Reading a nanobody interface through its side chains

How can a few loops grip a protein surface where charged side chains, greasy ones and exposed backbone lie side by side? Polar groups that give up water need new partners, while hydrocarbon needs a close fit. Here the surface belongs to a bacterial response regulator, and the binder is a nanobody, numbered sequentially along its chain rather than by an antibody scheme.

Target: MHLTIEKENLVVKRGDEVINLTKREYELLLTLMENINVVLARDVLLNKVWGYESEVETNVVDVYIRYLRNKIDRPGEKSYIQTVRGTGYVIRS

Starting nanobody: QVQLVESVGGLVQPGDSLRLSCAASGPFTDNAYFAWFRQVPGKEREFVSHISSSGSPNYADSVEGRFTISRDSAKRTVYLQMNTLAPEDTAAYYCAASLMLSIYIYRSSSYDSWGQGTLVTVSS

Folding the sequences together gives this model.
């Protein structure tokens, strides 16, 4: 099944199933999917999704990746989002 | 829907460079995702390159390092710079677009708009 984003309507689908995300979850997923095959470091993801907010720590990225995986991943299959240990995250095509 | 017109093809020698352009028009083209595909007679359409709406590129292994995709939002044009051309690059080249972002960027079925194609011939 394929994961798609319709940016004009802020709609996320897996196949025909609409997936409801919070604003932060949507922005994180969009950032990863706009950069297919590019490993994005945690601090890059933090800046792109949360901006330069000095009180937000990089571990929030890890928390929101977990929230995303819970909502988008297929049971019994590898996650759409790969962890690159010590670095960050990537969606590969 | 996005409308696409490829502007340039040609006959070149091995080692030459050629730049293809694809003019895009229609609503929401600034948010569109673009790709180049190519097709040799008797074979299926082959993915060449993709560029996201934010400008992030991807390439097929066979062209990475030799081809560069780019976009100019002001001109609403997508380019494919093809360097170090070889006879194996001979094909009809098609510009493709989608308003939907998909993880399956390599699949022709991910794109709903297509140009008419332009022939690139690299002599053997």
């Amino acid at each position: 099944m394929h994961l798609t984003i319709e940016k004009e309507n802020l709609v996320v689908k897996r196949g025909d199933e609409v997936i409801n995300l919070t604003k932060r979850e949507y922005e994180l997923l969009l950032t990863l999917m706009e950069n297919i095959n590019v490993v994005l470091a945690r601090d890059v993801l933090l800046n792109k999704v949360w901006g330069y907010e000095s009180e937000v720590e990089t571990n929030v990225v890890d928390v929101y990746i977990r929230y995303l995986r819970n909502k988008i991943d297929r049971p019994g299959e590898k996650s759409y989002i790969q962890t690159v240990r010590g670095t960050g995250y990537v969606i590969r095509s | 829907q996005v409308q696409l017109v490829e502007s340039v093809g040609g006959l070149v020698q091995p080692g030459d460079s050629l730049r293809l352009s694809c003019a895009a028009s229609g609503p929401f083209t600034d948010n569109a995702y673009f790709a180049w595909f190519r097709q040799v007679p008797g074979k299926e359409r082959e993915f060449v390159s993709h560029i996201s709406s934010s400008g992030s590129p991807n390439y097929a292994d066979s062209v990475e390092g030799r081809f560069t995709i780019s976009r100019d939002s002001a001109k609403r044009t997508v380019y494919l710079q093809m360097n170090t051309l070889a006879p194996e690059d001979t094909a009809a080249y098609y510009c493709a677009a989608s308003l939907m972002l998909s993880i399956y960027i390599y699949r022709s079925s991910s794109y709903d708009s297509w140009g008419q194609g332009t022939l690139v011939t690299v002599s053997s």

All structures and effects come from computation, and none was measured. Each variant adds replacements to the template, the best design up to that point.

The binder's Ser52, in CDR2, hydrogen-bonds to the side chain and backbone of the target's Glu34, while Met100, in CDR3, lies against its Glu6. What does S52T/M100I do? Computed binding goes up, and this variant becomes the template. Thr52 keeps both bonds, and Ile100 also reaches the target's Thr4. Branched side chains may steady the loops, though either replacement could be responsible.

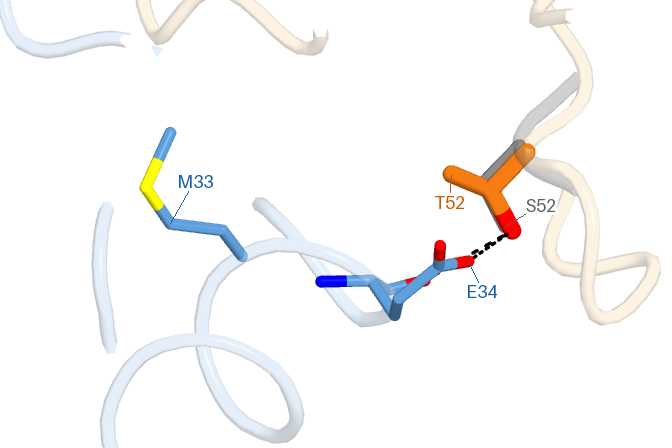
S52T beside the target's Met33 and Glu34, with the old side chain gray, the new one orange and target residues blue. Here and below, any dashes link polar atoms that lie close in one sampled model; the description keeps to bonds found in a majority of the models.

Ser53 hydrogen-bonds to the target's Lys7 and Glu34. Leu101 pairs its backbone with the target's Ile5 and rests on Met33 and Glu34. How does S53R/L101F fare? Predicted affinity is far lower. Arg53 forms a salt bridge with Glu34, but the Lys7 bond and Ile5 pairing vanish. The larger side chains probably push the loops out of place.

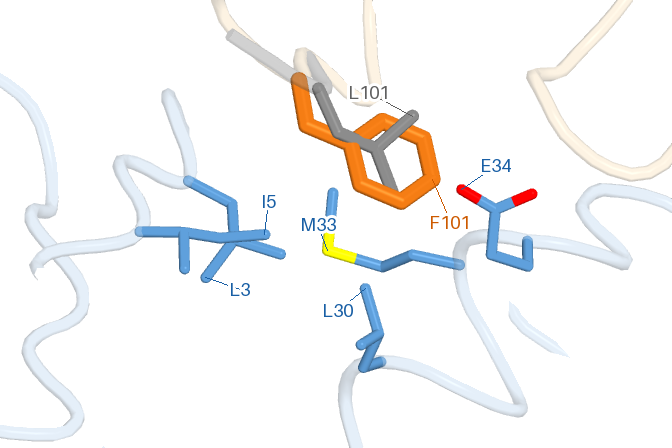
L101F among the target's Leu3, Ile5, Leu30, Met33 and Glu34.

What about N31H/N58K, given that Asn31 in CDR1 bonds to the target's Glu8, and Asn58 to its Asn37 and Ile36 backbone? Computed binding goes down sharply, and no reliable complex emerges. Lysine cannot both donate and accept hydrogen bonds as an amide does, which may contribute.

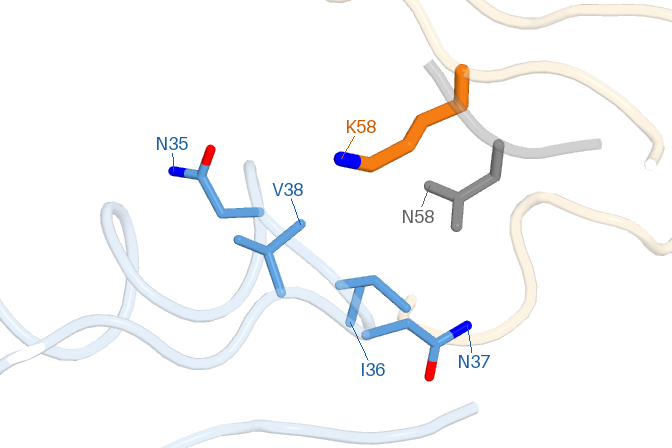
N58K near the target's Asn35, Ile36, Asn37 and Val38.

Ser54 hydrogen-bonds to the target's Glu34, and Ser102 only skims its Leu3, Thr4, Met33 and Ile36. What follows from S54L/S102R? Predicted affinity is about the same, so the template stays. Leu54 trades hydrogen bonding for packing against Glu34, Arg102 remains peripheral, and the binder's Ile103 loses its backbone pairing with Leu3. Gains and losses may cancel.

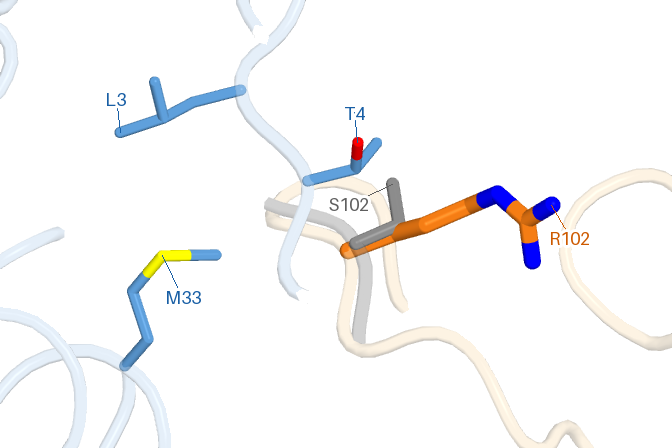
S102R next to the target's Leu3, Thr4 and Met33.

N31K/S53D/S56V alters the partners of the target's Glu8 and Lys7, plus a serine that grazes its Glu34, Asn35 and Val38. What is the result? Computed binding goes down a long way. Lys31 scarcely reaches Glu8, and Val56 stays marginal. Asp53 forms a salt bridge with Lys7 but sits near Glu34, which loses bonds from the binder's Tyr33 and Thr52. Repulsion between the acids is a likely cause.

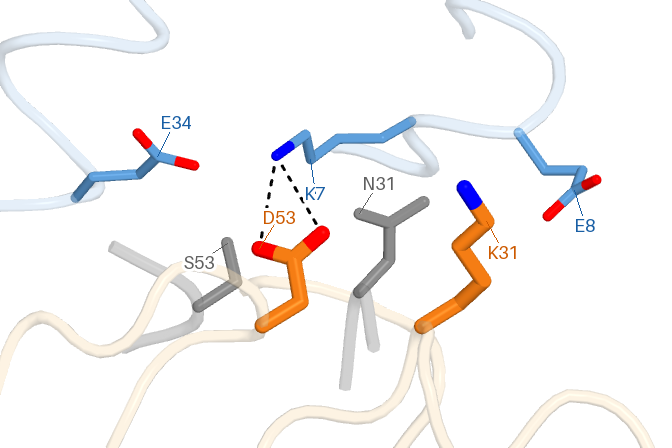
S53D and N31K with the target's Lys7, Glu8 and Glu34.

Tyr104 covers the target's Met1 and His2 and bonds to the Met1 backbone, while Ser54 still bonds to its Glu34. Where does S54V/Y104G lead? Predicted affinity is higher, making this the template. Val54 lies against Glu34, and although Gly104 hardly contacts anything, neighboring Ile103 now reaches the target's His2 and Ile36. Glycine may let CDR3 settle closer, but its share cannot be separated from valine's.

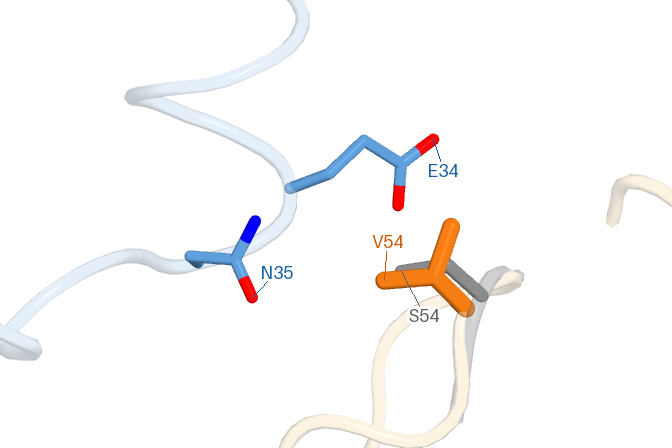
S54V beside the target's Glu34 and Asn35.

Ser53 links the target's Lys7 and Glu34, Gly55 has no lasting partner, and Tyr106 bonds to the target's Ser93. How does S53T/G55D/Y106S compare? Computed binding goes up, and all three replacements enter the template. Thr53 preserves the serine's bonds, neither Asp55 nor Ser106 makes steady contact, and Ile103 regains the target's Met33. These contacts do not clearly explain the gain.

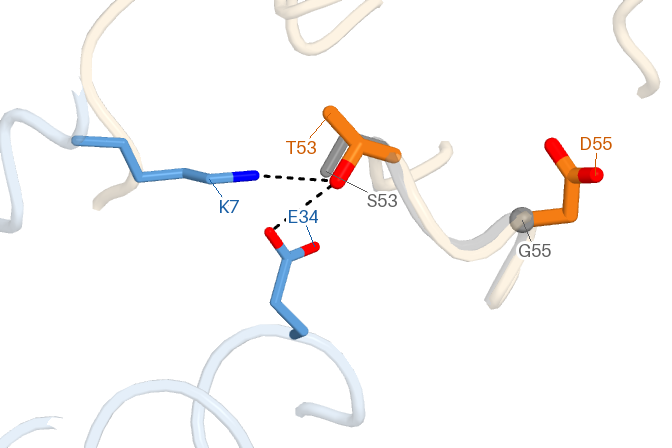
S53T and G55D with the target's Lys7 and Glu34.

Asn31 now only brushes the target's Glu8, whereas Ile103 nestles among its His2, Leu3, Met33, Ile36 and Tyr80. What happens with N31G/I103D? Predicted affinity is much lower, with no dependable binding geometry. Burying a carboxylate in that largely nonpolar patch is the likelier problem.

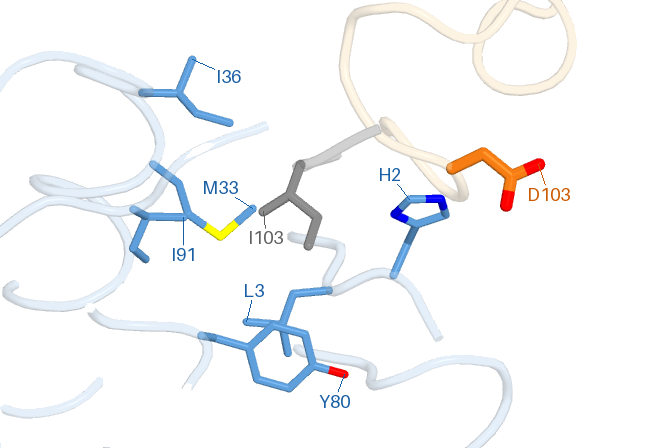
I103D, laid onto the template's pose, among the target's His2, Leu3, Met33, Ile36, Tyr80 and Ile91.

Tyr33 hydrogen-bonds to the target's Glu34, which Leu101 also touches. What does Y33H/L101I bring? Computed binding goes down. His33 loses steady contact, and Ile101 keeps the Ile5 pairing but exchanges Glu34 for the target's Lys7. Thr52 and Thr53 lose bonds too, suggesting that the groups around Glu34 support one another.

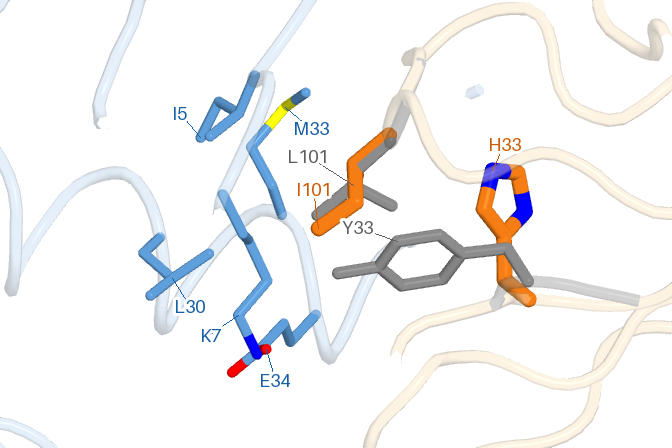
L101I and Y33H with the target's Ile5, Lys7, Leu30, Met33 and Glu34.

And T52I/L101T, where Thr52 bonds to the target's Glu34 and Leu101 covers its Met33? Predicted affinity is far lower, and the binder's placement becomes uncertain. Isoleucine lacks the hydroxyl and threonine offers less hydrocarbon, so each plausibly mismatches its surroundings.

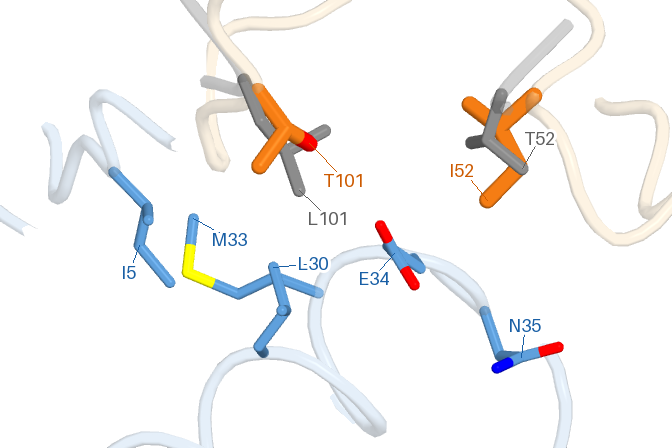
L101T and T52I near the target's Ile5, Leu30, Met33, Glu34 and Asn35.

Ile100 touches the target's Thr4, and Ile103 fills the patch around its Leu3 and Tyr80. What comes of I100Y/I103L? Computed binding goes down. Tyr100 shifts to the target's Glu6, while Leu103 keeps the old contacts and adds Ile91. Lost contacts explain little here; isoleucine's shape may matter.

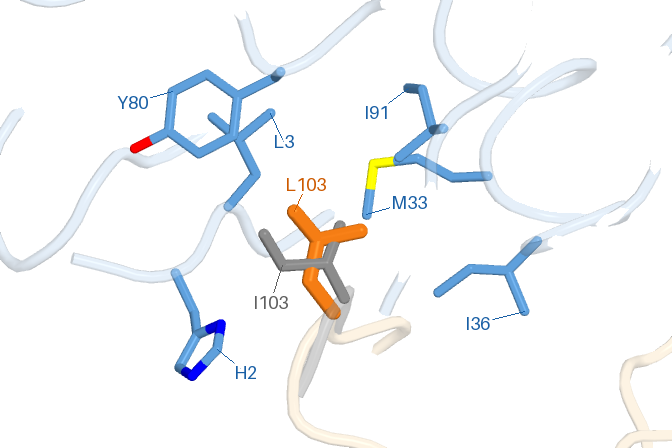
I103L among the target's His2, Leu3, Met33, Ile36, Tyr80 and Ile91.

With Ser56 at the fringe of the target's Asn35 and Ile100 on its Thr4, how does S56N/I100L perform? Predicted affinity is essentially unchanged, and the template stands. Leu100 moves to the target's Glu6. Asn56 bonds to the backbone of Glu34 and Ile36, but the binder's Thr52 and Asn58 each give up a bond, so the new bonds seem merely to displace old ones.

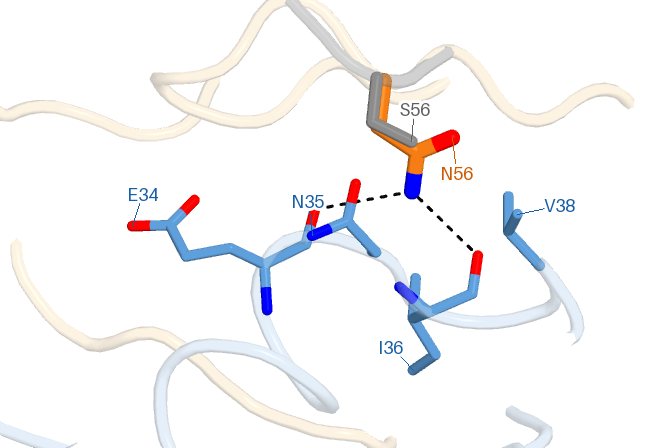
S56N beside the target's Glu34, Asn35, Ile36 and Val38.

Leu101 rests on the target's Met33 and Glu34, and Ile105 on its Ile36 and Ser93. What is the effect of L101S/I105P? Computed binding goes down steeply, leaving no trustworthy arrangement. Serine removes nonpolar surface and proline restricts the backbone, and either might unseat CDR3.

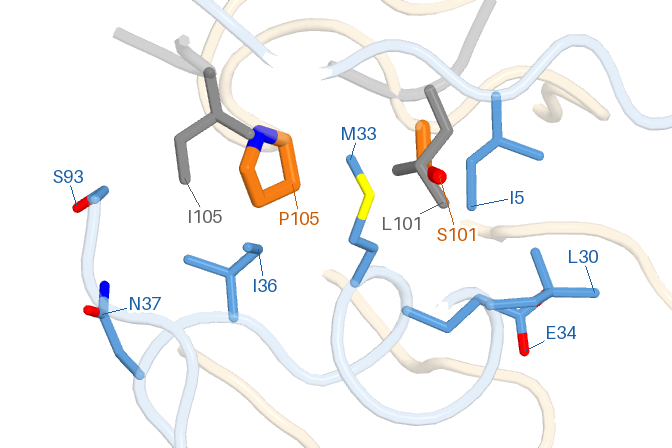
L101S and I105P with the target's Ile5, Leu30, Met33, Glu34, Ile36, Asn37 and Ser93.

T52W/L99I changes a hydrogen-bond partner of the target's Glu34 and a leucine just within reach of its Ile5. How does it do? Predicted affinity is much lower. Ile99 stays peripheral. Trp52 leans on the target's Lys7 and Glu34 without bonding, and Tyr33 loses Glu34 altogether. As with isoleucine at 52, the missing hydroxyl probably matters, here compounded by bulk.

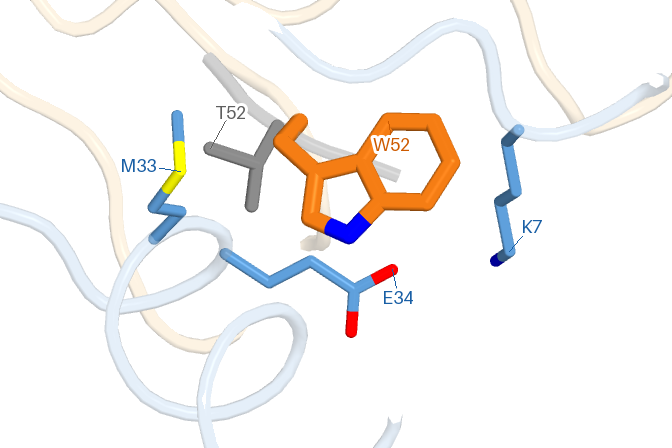
T52W against the target's Lys7, Met33 and Glu34.

Asn58 bonds to the target's Ile36 and Asn37, while Ser102 hovers near its Leu3 and Thr4. What does N58M/S102M change? Computed binding goes down heavily. Met58 abandons those bonds for contact with the target's Ser93, Met102 meets Thr4, and Ile103 loses its Leu3 pairing. Alongside the lysine variant, this suggests that the amide at 58 is valuable, though neither variant isolates it.

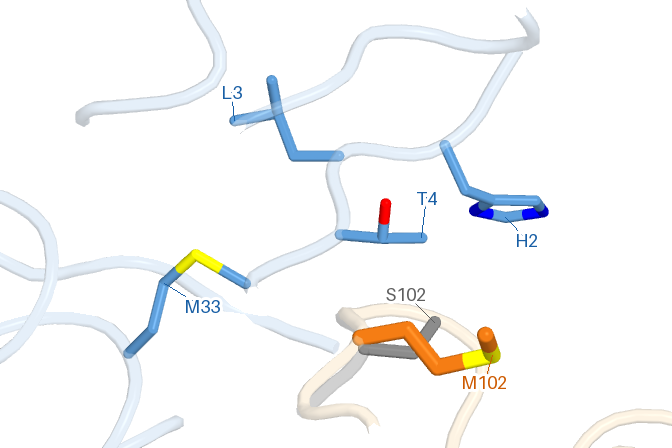
S102M next to the target's His2, Leu3, Thr4 and Met33.

Phe28 lies against the target's Glu8, and Ser106 has no regular partner. What about F28N/S106A? Computed binding holds roughly level, and neither replacement is kept. Asn28 scarcely meets Glu8 and Ala106 stays clear, so the ring's contact apparently contributes little.

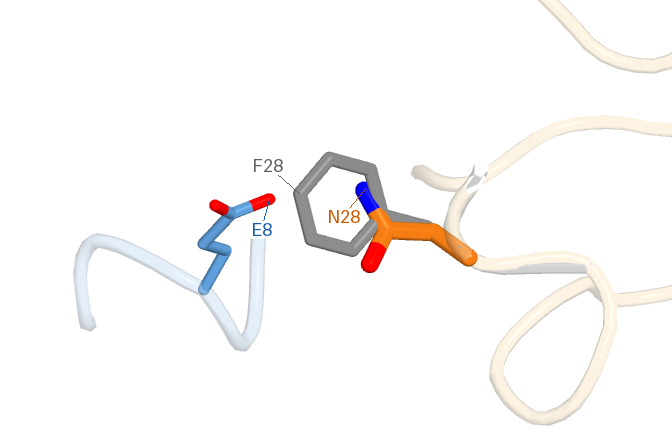
F28N near the target's Glu8.

Ile103 sits in the nonpolar patch and pairs with the target's Leu3 backbone, while Gly104 grazes its His2. What follows from I103Q/G104P? Predicted affinity is far lower, and no convincing complex forms. Glutamine, like aspartate, probably suits the patch poorly, and proline may bend the loop unfavorably.

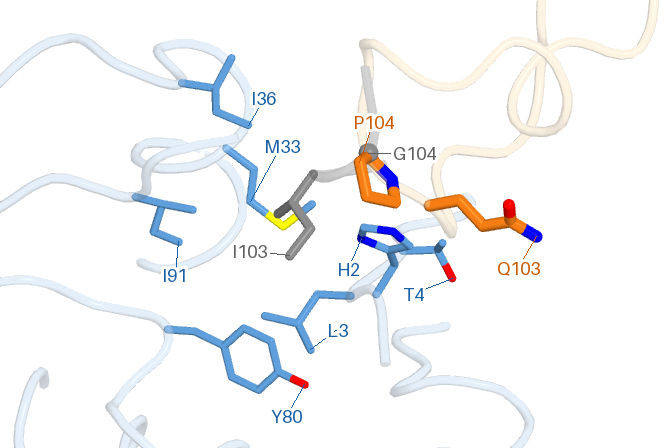
I103Q and G104P, laid onto the template's pose, with the target's His2, Leu3, Thr4, Met33, Ile36, Tyr80 and Ile91.

How does S56T/L101N fare, with Ser56 skirting the target's Asn35 and Leu101 on its Met33 and Glu34? Computed binding goes down. Thr56 bonds to Asn35 and the Glu34 backbone, but Thr52 loses its bond to that glutamate's side chain. Asn101 retains the Ile5 pairing and Met33 but not Glu34, suggesting that backbone pairing cannot substitute for leucine's fit.

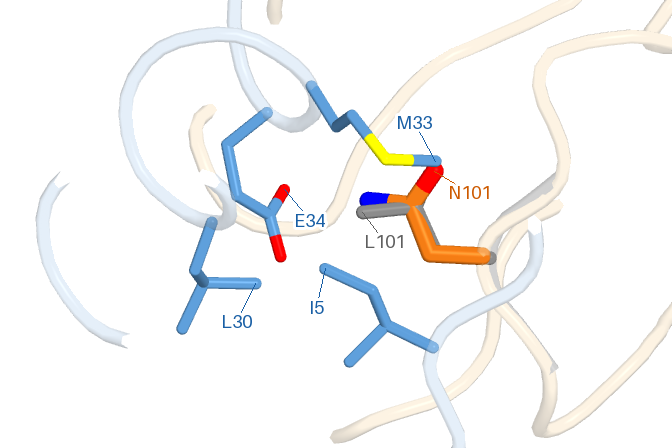
L101N among the target's Ile5, Leu30, Met33 and Glu34.

Tyr33 and Leu101 both touch the target's Glu34, and Ser102 lies loosely by its Leu3. What does Y33R/L101K/S102F do? Predicted affinity is much lower, with no reliable docking position. Glu34 might attract the new positive charges, but the target's Lys7 is close, and lysine probably fits badly over Met33.

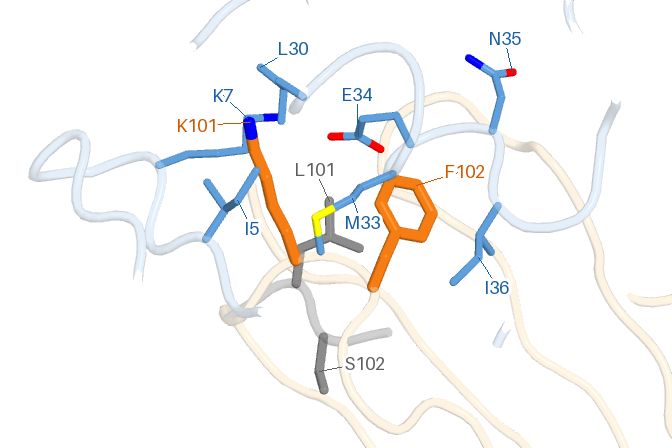
L101K and S102F, laid onto the template's pose, with the target's Ile5, Lys7, Leu30, Met33, Glu34, Asn35 and Ile36.

The best design overall carries S52T/S53T/S54V/G55D/M100I/Y104G/Y106S. Its predicted affinity is far higher than the starting nanobody's, and its interface is modelled with confidence.

Its sequence: QVQLVESVGGLVQPGDSLRLSCAASGPFTDNAYFAWFRQVPGKEREFVSHITTVDSPNYADSVEGRFTISRDSAKRTVYLQMNTLAPEDTAAYYCAASLILSIGISRSSSYDSWGQGTLVTVSS

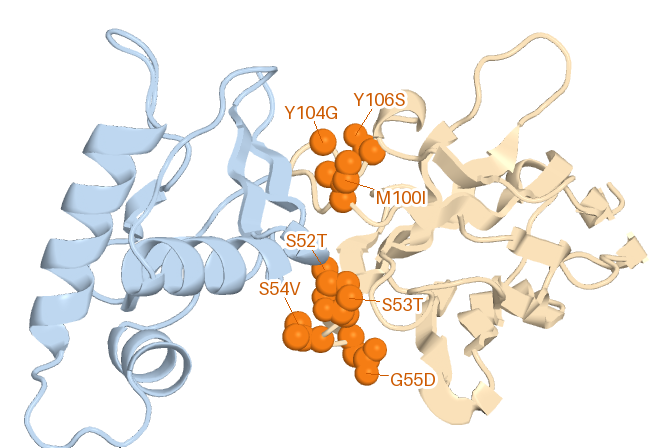
The whole final complex, with the target pale blue, the binder pale orange and side chains that differ from the start as orange spheres.

What, then, does this target want? The predictions favor neutral hydroxyl groups around its Glu34: tyrosine at binder position 33 and threonine at 52 and 53, the latter also reaching the target's Lys7. They favor asparagine at 58 for the target's Asn37 and Ile36 backbone. In CDR3, they favor Leu101 and Ile103, which cover the nonpolar surface around the target's Met33 while pairing with its Ile5 and Leu3 backbone, supported by Ile100 and Ile105. Valine at 54 and small residues at 104 and 106 also suit the modelled complex, whereas extra hydrogen bonds from 56 bring no net gain.

The predictions argue against charge at 53, loss of the hydroxyl at 52, polar or bulkier side chains at 101, polar ones at 103, and proline at 104 or 105. Since replacements always came in groups, these preferences remain inferences, firmest where several variants agree.